Student: The target is 1,4-alpha-glucan branching enzyme from Alphaproteobacteria.

Target sequence: MATQHHGKSESHETRDHETIRRWAEERKAVPATVRGTARGDDEAGILRFDFVGDGQKREEALEEISWDEFFEKFDEAKLTFLYQDRTADGHVSRFNKFVRH

Starting minibinder sequence: GERERVDRLLTEFLVGEDPDIIVEDPETERSADRLSKVAVRFLAAPRPSRALVRRADREYRYFMRLLRESRRRRAQ

This is the structural model for those sequences.
Amino acid sequence: MATQHHGKSESHETRDHETIRRWAEERKAVPATVRGTARGDDEAGILRFDFVGDGQKREEALEEISWDEFFEKFDEAKLTFLYQDRTADGHVSRFNKFVRH
Amino acid sequence: GERERVDRLLTEFLVGEDPDIIVEDPETERSADRLSKVAVRFLAAPRPSRALVRRADREYRYFMRLLRESRRRRAQ
Repeated sequence: MATQHHGKSESHETRDHETIRRWAEERKAVPATVRGTARGDDEAGILRFDFVGDGQKREEALEEISWDEFFEKFDEAKLTFLYQDRTADGHVSRFNKFVRH
Repeated sequence: GERERVDRLLTEFLVGEDPDIIVEDPETERSADRLSKVAVRFLAAPRPSRALVRRADREYRYFMRLLRESRRRRAQ
């Protein structure tokens, strides 16, 4: 009998745009900002994902933006994306966080 | 004030410096989801209502409790 060791859930960090886009799209998320949180023309608002799959209603407090604008603000604010693929019990995770450095 | 304290906590939850969060179970995942929804609504409101401030604070504390409990289970 082969026993496969399941790795425990781990947080991962990345600044790679393709990795971030892929993570979000696999979970049916669109890039967004929290309405009203941008300060000035060059300041990013708070970046979020709006998870819109499986009949979930779009969040009115979020404003969808393009991936190009999302990543421009991500780089400008010098963020890192913290994410996990699965919870420790094996379920797909949507937990994510942007980390300032 | 209370509004300003909650604002800071929610902002740090959404965009902060804690890199080491692991959501291990469905209940903690549901709590994180509720907290995220209330946080974005709070931060988008020019003047969040007292009820929203209290709910955001409660959801934040509940999530943090679940997260700490989960971390203890992982360490055993």

Tutor: All structures and binding effects here come from computation rather than measurement.

Student: Does binding rise after E24->D in the binder?

Tutor: No, predicted binding stays flat. In the binder's loop, E24 rests against target A88, and their backbones share a hydrogen bond. The shorter D24 keeps the charge but only grazes target S9 and A88, at no apparent cost. The starting design remains the running best.

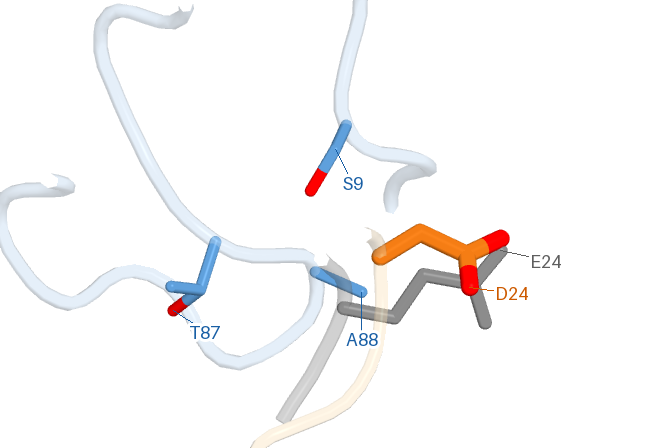
E24->D is shown with the old side chain gray, the new one orange, and target S9, T87 and A88 blue. Only one of the repeated predictions is pictured each time, with dashes for its possible hydrogen bonds; only those that persist from model to model count as bonds in the text.

Student: Is A44->Y predicted to strengthen or weaken binding?

Tutor: To weaken it greatly, so it is dropped. A44, in the binder's second helix, fits against target R35 and A61. With tyrosine, the binder cannot be placed reliably, perhaps because the ring needs much more room than a methyl group.

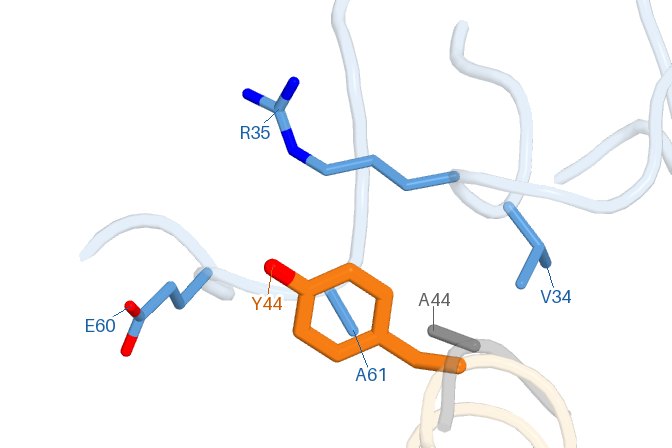
A44->Y is shown beside target V34, R35, E60 and A61.

Student: Would D18->N, I22->A, E29->R and R41->V together help or hurt?

Tutor: Hurt, by the prediction, and none is kept. Binder A22 loses the contact with target S9, R29 trades hydrogen bonds to target S93 and R94 for one to Q84, and uncharged V41 gives up the salt bridge to target E59. Binder N18 has no lasting contact. Any of these could contribute.

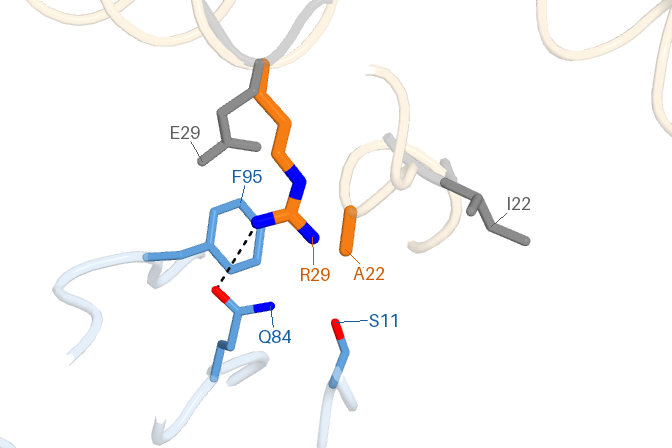
E29->R and I22->A appear near target S11, Q84 and F95, with the old binder laid onto the new pose.

Student: True or false: with E17->L, the binder binds less well than the running best.

Tutor: True, it is predicted to bind less well. Binder E17 only brushes target V99 and R100, whereas leucine settles against R100. However, binder V15 loses its own packing there, and binder L14 loses its backbone hydrogen bond to target F98. The new contact may come at its neighbors' expense, and E17 stays.

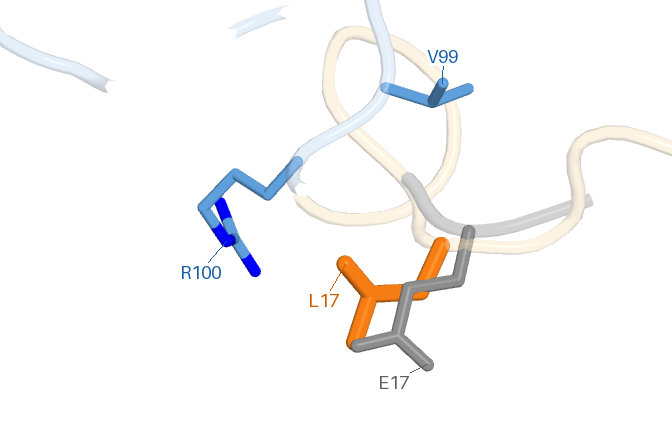
E17->L is shown with target V99 and R100.

Student: Should the variant with F13->Y, E24->F, L43->I and F63->L be considered a downgrade?

Tutor: Yes, a predicted downgrade, so it is set aside. Binder Y13 gains packing against target K97 and binder I43 against target V34, while binder L63 has no stable contact. But binder F24 exchanges the backbone bond to target A88 for one to Q84, and binder E12 and L14 lose theirs to target K97 and F98. The added packing apparently fails to compensate.

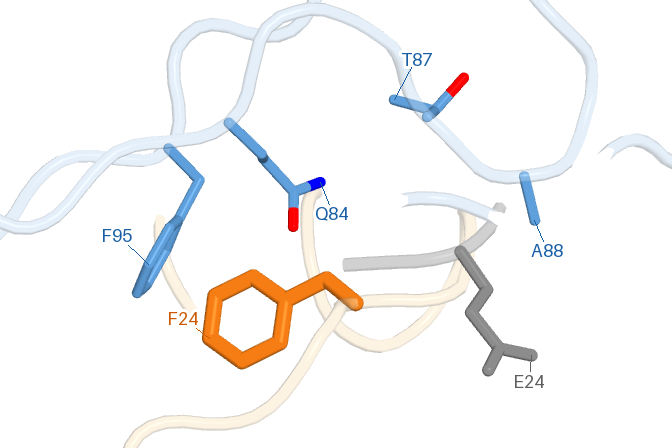
E24->F is shown among target Q84, T87, A88 and F95.

Student: Tighter or looser binding after V15->I, E17->Y, V40->F and A44->W?

Tutor: Far looser, as modelled, and the running best stands. Binder V15 ordinarily lies against target F98 and R100, and binder V40 among target V34, R48, A61 and L62. The variant has no dependable placement. Crowding is plausible, since every replacement adds bulk and another ring lands at binder position 44.

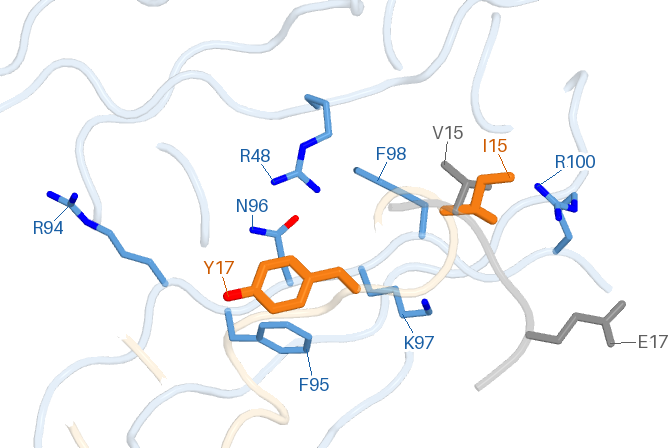
V15->I and E17->Y appear near target R48, K97, F98 and R100, with the variant laid onto the earlier pose.

Student: Does binding rise after P26->L?

Tutor: Yes, it is predicted to rise, and L26 joins the running best. Early in the binder's second helix, proline leans on target D89. Leucine instead makes a backbone hydrogen bond to D89 and reaches target H91. Its longer side chain and less constrained backbone may explain the gain, which comes even though binder L14 loses its bond to target F98.

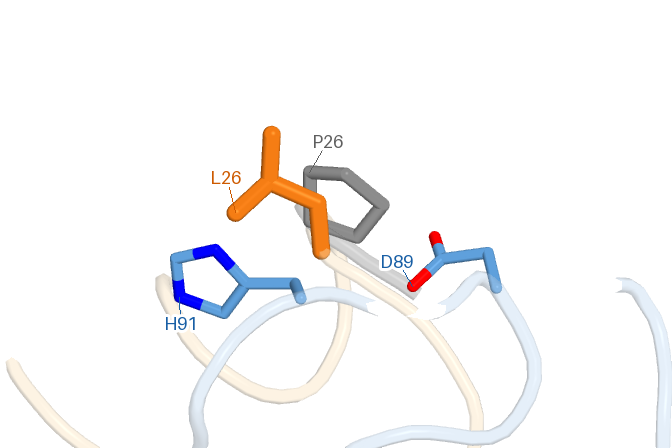
P26->L is shown with target D89 and H91.

Student: On this new background, is E24->D predicted to strengthen or weaken binding?

Tutor: Neither; predicted binding stays about the same, so E24 remains. Both residues bond to target A88 backbone to backbone, which may be why the acid's length matters little.

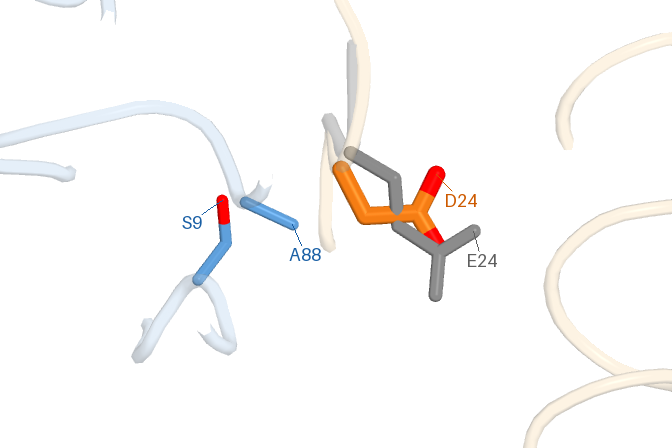
E24->D is shown beside target S9 and A88.

Student: Would R3->V, P19->K, E24->D and E29->D help or hurt?

Tutor: They are predicted to help, and all four carry forward. Binder K19 keeps proline's contact with target V99 and adds a salt bridge to target E13. Binder D24 bonds to the backbones of both target A88 and D89. Binder D29 retains hydrogen bonds to target S93 and R94 and now touches T87, while binder position 3 has no steady partner. The new charge pair is an attractive explanation, but this round isolates no replacement.

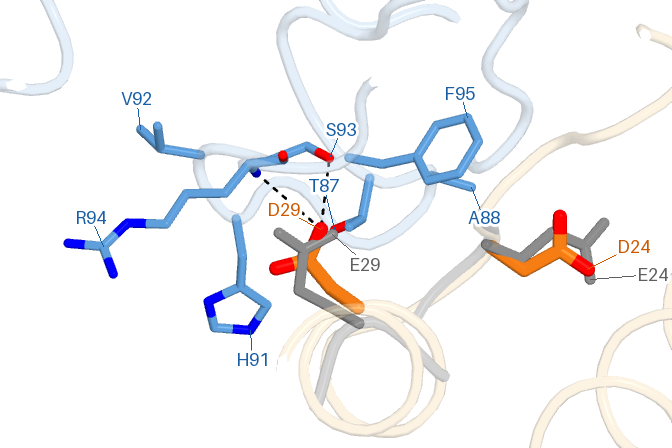
E29->D and E24->D are shown with target residues including T87, A88, S93 and R94.

Student: True or false: with D18->Y, the binder no longer binds as well as the running best.

Tutor: True, computed binding is weaker, and D18 stays. Its backbone hydrogen bond to target K97 gives way to tyrosine packing against that lysine, and binder K19 loses its packing against target E13. A small acid may suit this loop position beside a positive charge better than a ring.

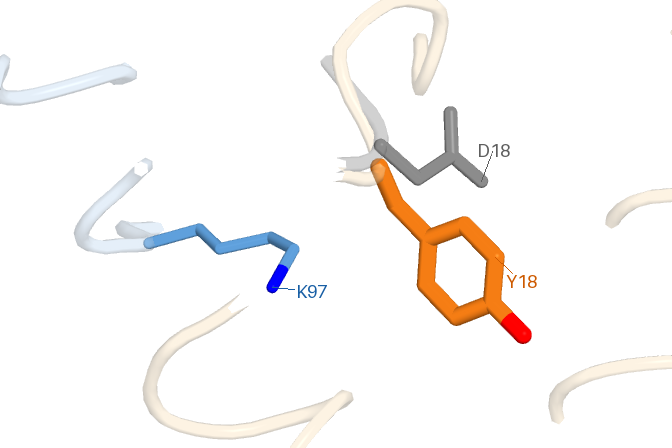
D18->Y is shown beside target K97.

Student: Should T28->A be considered a downgrade?

Tutor: No, a predicted upgrade, and it becomes the running best. Neither residue touches the target consistently, so contacts do not explain it. Alanine favors helices more than threonine does and might steady the binder's second helix.

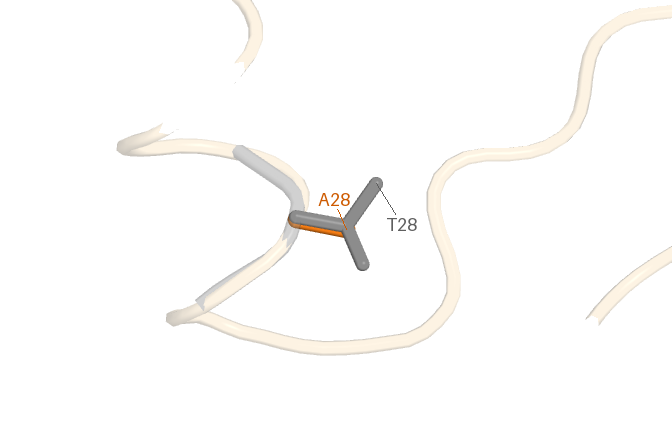
T28->A is shown with no target residue close enough to draw.

Student: Tighter or looser after E12->D, I22->S, V23->T and R74->L?

Tutor: Neither, really, in the prediction, so the running best is unchanged. Binder T23 adds hydrogen bonds to target S9 and Q84, and binder L74 meets target G7 and K8. Meanwhile, binder D12 lacks the salt bridge that E12 makes to target R100, and binder S22 loses the packing against target S9. Gains and losses seem to cancel.

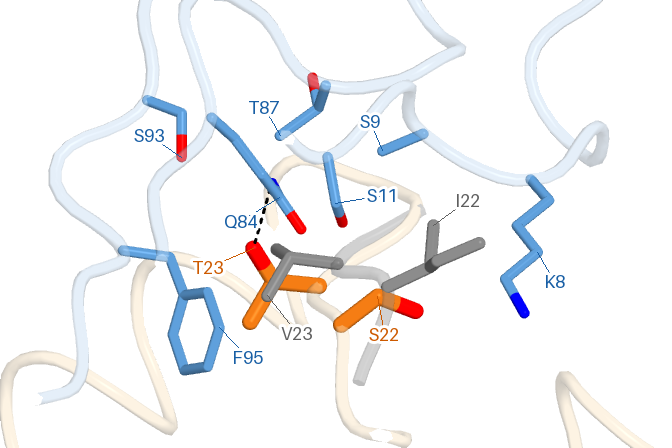
V23->T and I22->S are shown with target residues including S9, S11, Q84 and F95.

Student: Does binding rise after L14->H?

Tutor: No, predicted binding falls sharply, and L14 stays. This leucine in the binder's first helix lies against target R48 and bonds to the backbone of target F98. Histidine adds a hydrogen bond to R48, but binder positions 14 and 16 both lose their bonds to F98, and binder E12 lets go of target K97 and R100. A polar ring may shift this whole segment off the target's strand.

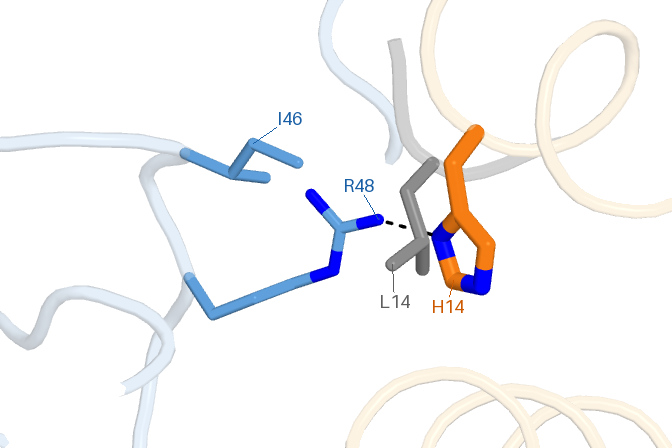
L14->H is shown with target I46 and R48.

Student: Are L14->W, K19->R, A32->I and V40->F predicted to strengthen or weaken binding?

Tutor: To weaken it severely, so none is kept. Binder R19 preserves the salt bridge to target E13, and binder I32, like alanine, only skims target F95. Binder F40 loses valine's contacts with target E59 and A61. Binder positions 12, 14 and 16 lose the same bonds as with histidine, which suggests, without proving, that W14 also fits poorly.

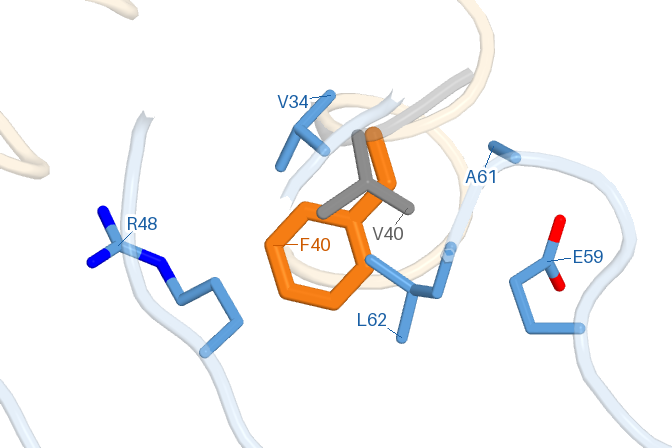
V40->F is shown among target V34, R48, E59, A61 and L62.

Student: Would D24->S help or hurt?

Tutor: It is predicted to hurt badly, and D24 stays. Aspartate bonds to the backbones of target A88 and D89, while the serine variant has no trustworthy pose. Serine has the same backbone atoms, so those bonds alone do not explain it. Since glutamate is also tolerated, an acid here may help shape the binder's loop.

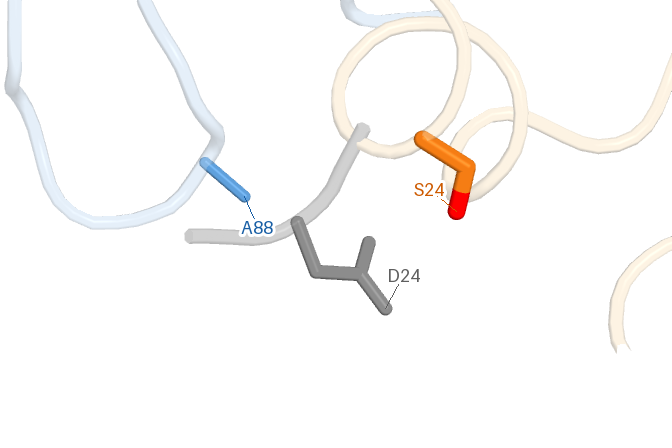
D24->S appears beside target A88, with the variant laid onto the earlier pose.

Student: True or false: with E12->I, F13->L, E17->D and R74->E, binding falls short of the running best.

Tutor: True, it is expected to fall far short, and all four are discarded. Binder I12 cannot form the salt bridge to target R100, and binder L14 and G16 lose their backbone pairing along target F98 and R100. Binder L13 gains a backbone bond to target K97, while binder D17 and E74 make little or no contact. The lost pairing may matter most, but its cause is not isolated.

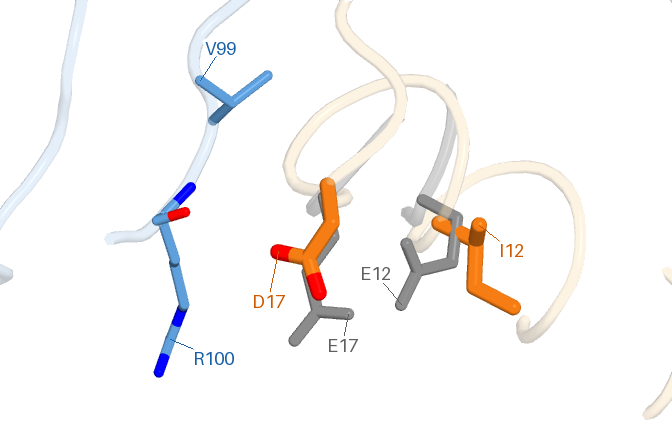
E12->I and E17->D are shown with target V99 and R100.

Student: Does V15->F count as a downgrade?

Tutor: Yes, a modelled downgrade, so V15 remains. Valine touches target R100 and makes a backbone hydrogen bond to it, whereas phenylalanine lies against target I46. Binder E12 loses its salt bridge, and binder L14 its hold on target R48 and F98. The ring probably displaces the start of the loop.

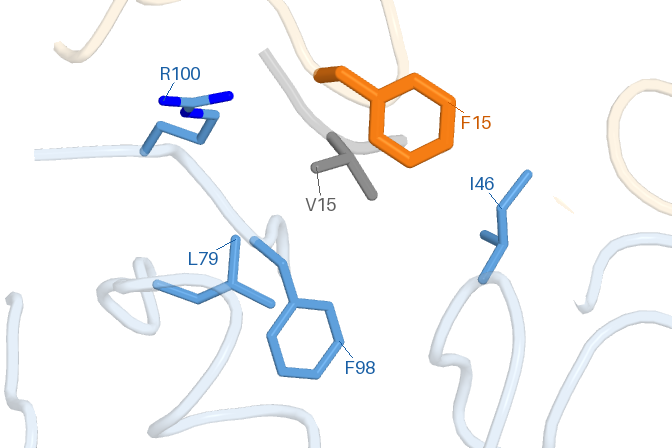
V15->F is shown among target I46, L79, F98 and R100.

Student: Tighter or looser after F13->N, V15->M, A32->V and D33->N?

Tutor: Looser, according to the prediction, and the running best holds. Binder V32 gains packing against target F95, while binder N13 and N33 make only glancing contacts. Binder M15 loses valine's grip on target R100, and binder E12 loses its bonds to target K97 and R100. This resembles the phenylalanine round, although M15 cannot be singled out.

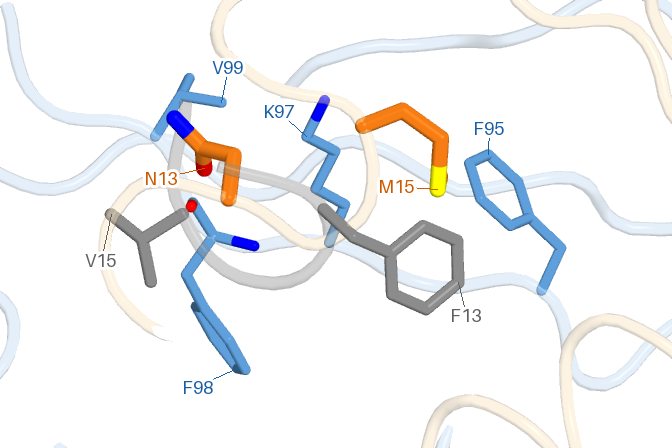
V15->M and F13->N appear near target F95, K97, F98 and V99, with the old binder laid onto the new pose.

Student: Does binding rise after V23->R, D25->E, L26->P and D29->E?

Tutor: No, predicted binding drops steeply, and the variant is not kept. In the running best, binder V23 contacts target Q84 and F95, L26 meets target H91, and D29 holds target S93. The variant cannot be positioned with confidence. Undoing the favorable leucine and putting a long, charged arginine beside target F95 are both plausible causes.

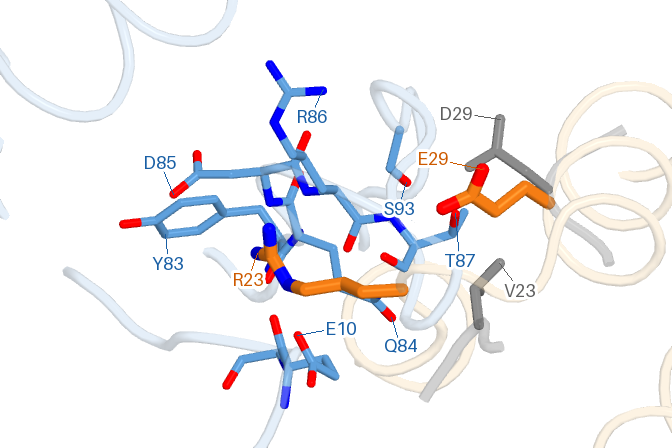
D29->E and V23->R appear near target S11, Q84, T87 and S93, with the variant laid onto the earlier pose.

Student: Which design is best overall?

Tutor: The one carrying R3->V, P19->K, E24->D, P26->L, T28->A and E29->D. It is predicted to bind far better than the start, with a confidently modelled interface.

Final sequence: GEVERVDRLLTEFLVGEDKDIIVDDLEADRSADRLSKVAVRFLAAPRPSRALVRRADREYRYFMRLLRESRRRRAQ

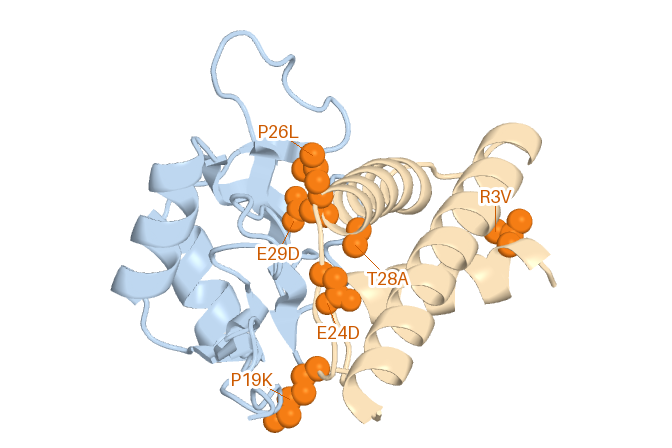
The final complex is shown with the target pale blue, the binder pale orange, and side chains that differ from the start as orange spheres.

Student: What does this target want from a binder?

Tutor: The predictions favor backbone bonding along target K97 to R100, supported by binder E12, L14, V15, G16 and D18. That means moderate aliphatic side chains at 14 and 15, flanked by acids at 12 and 18. In the best design, a positive residue at binder 19 also meets target E13, and nonpolar binder I21 and V23 cover target F95.

Farther along the binder, they favor an acid at 24, leucine at 26 against target H91, alanine at 28, and an acid at 29 bonding to target S93. Compact binder V40 and A44 fit around target A61, while binder S36 and R41 pair with target R48 and E59, respectively.

They disfavor rings at binder positions 14, 15, 18 and 44, leucine at 17 and serine at 24. The case for the residues at 19, 23, 29, 40 and 41 is less certain, since they change only in groups, and that for 21 and 36 rests on contacts alone.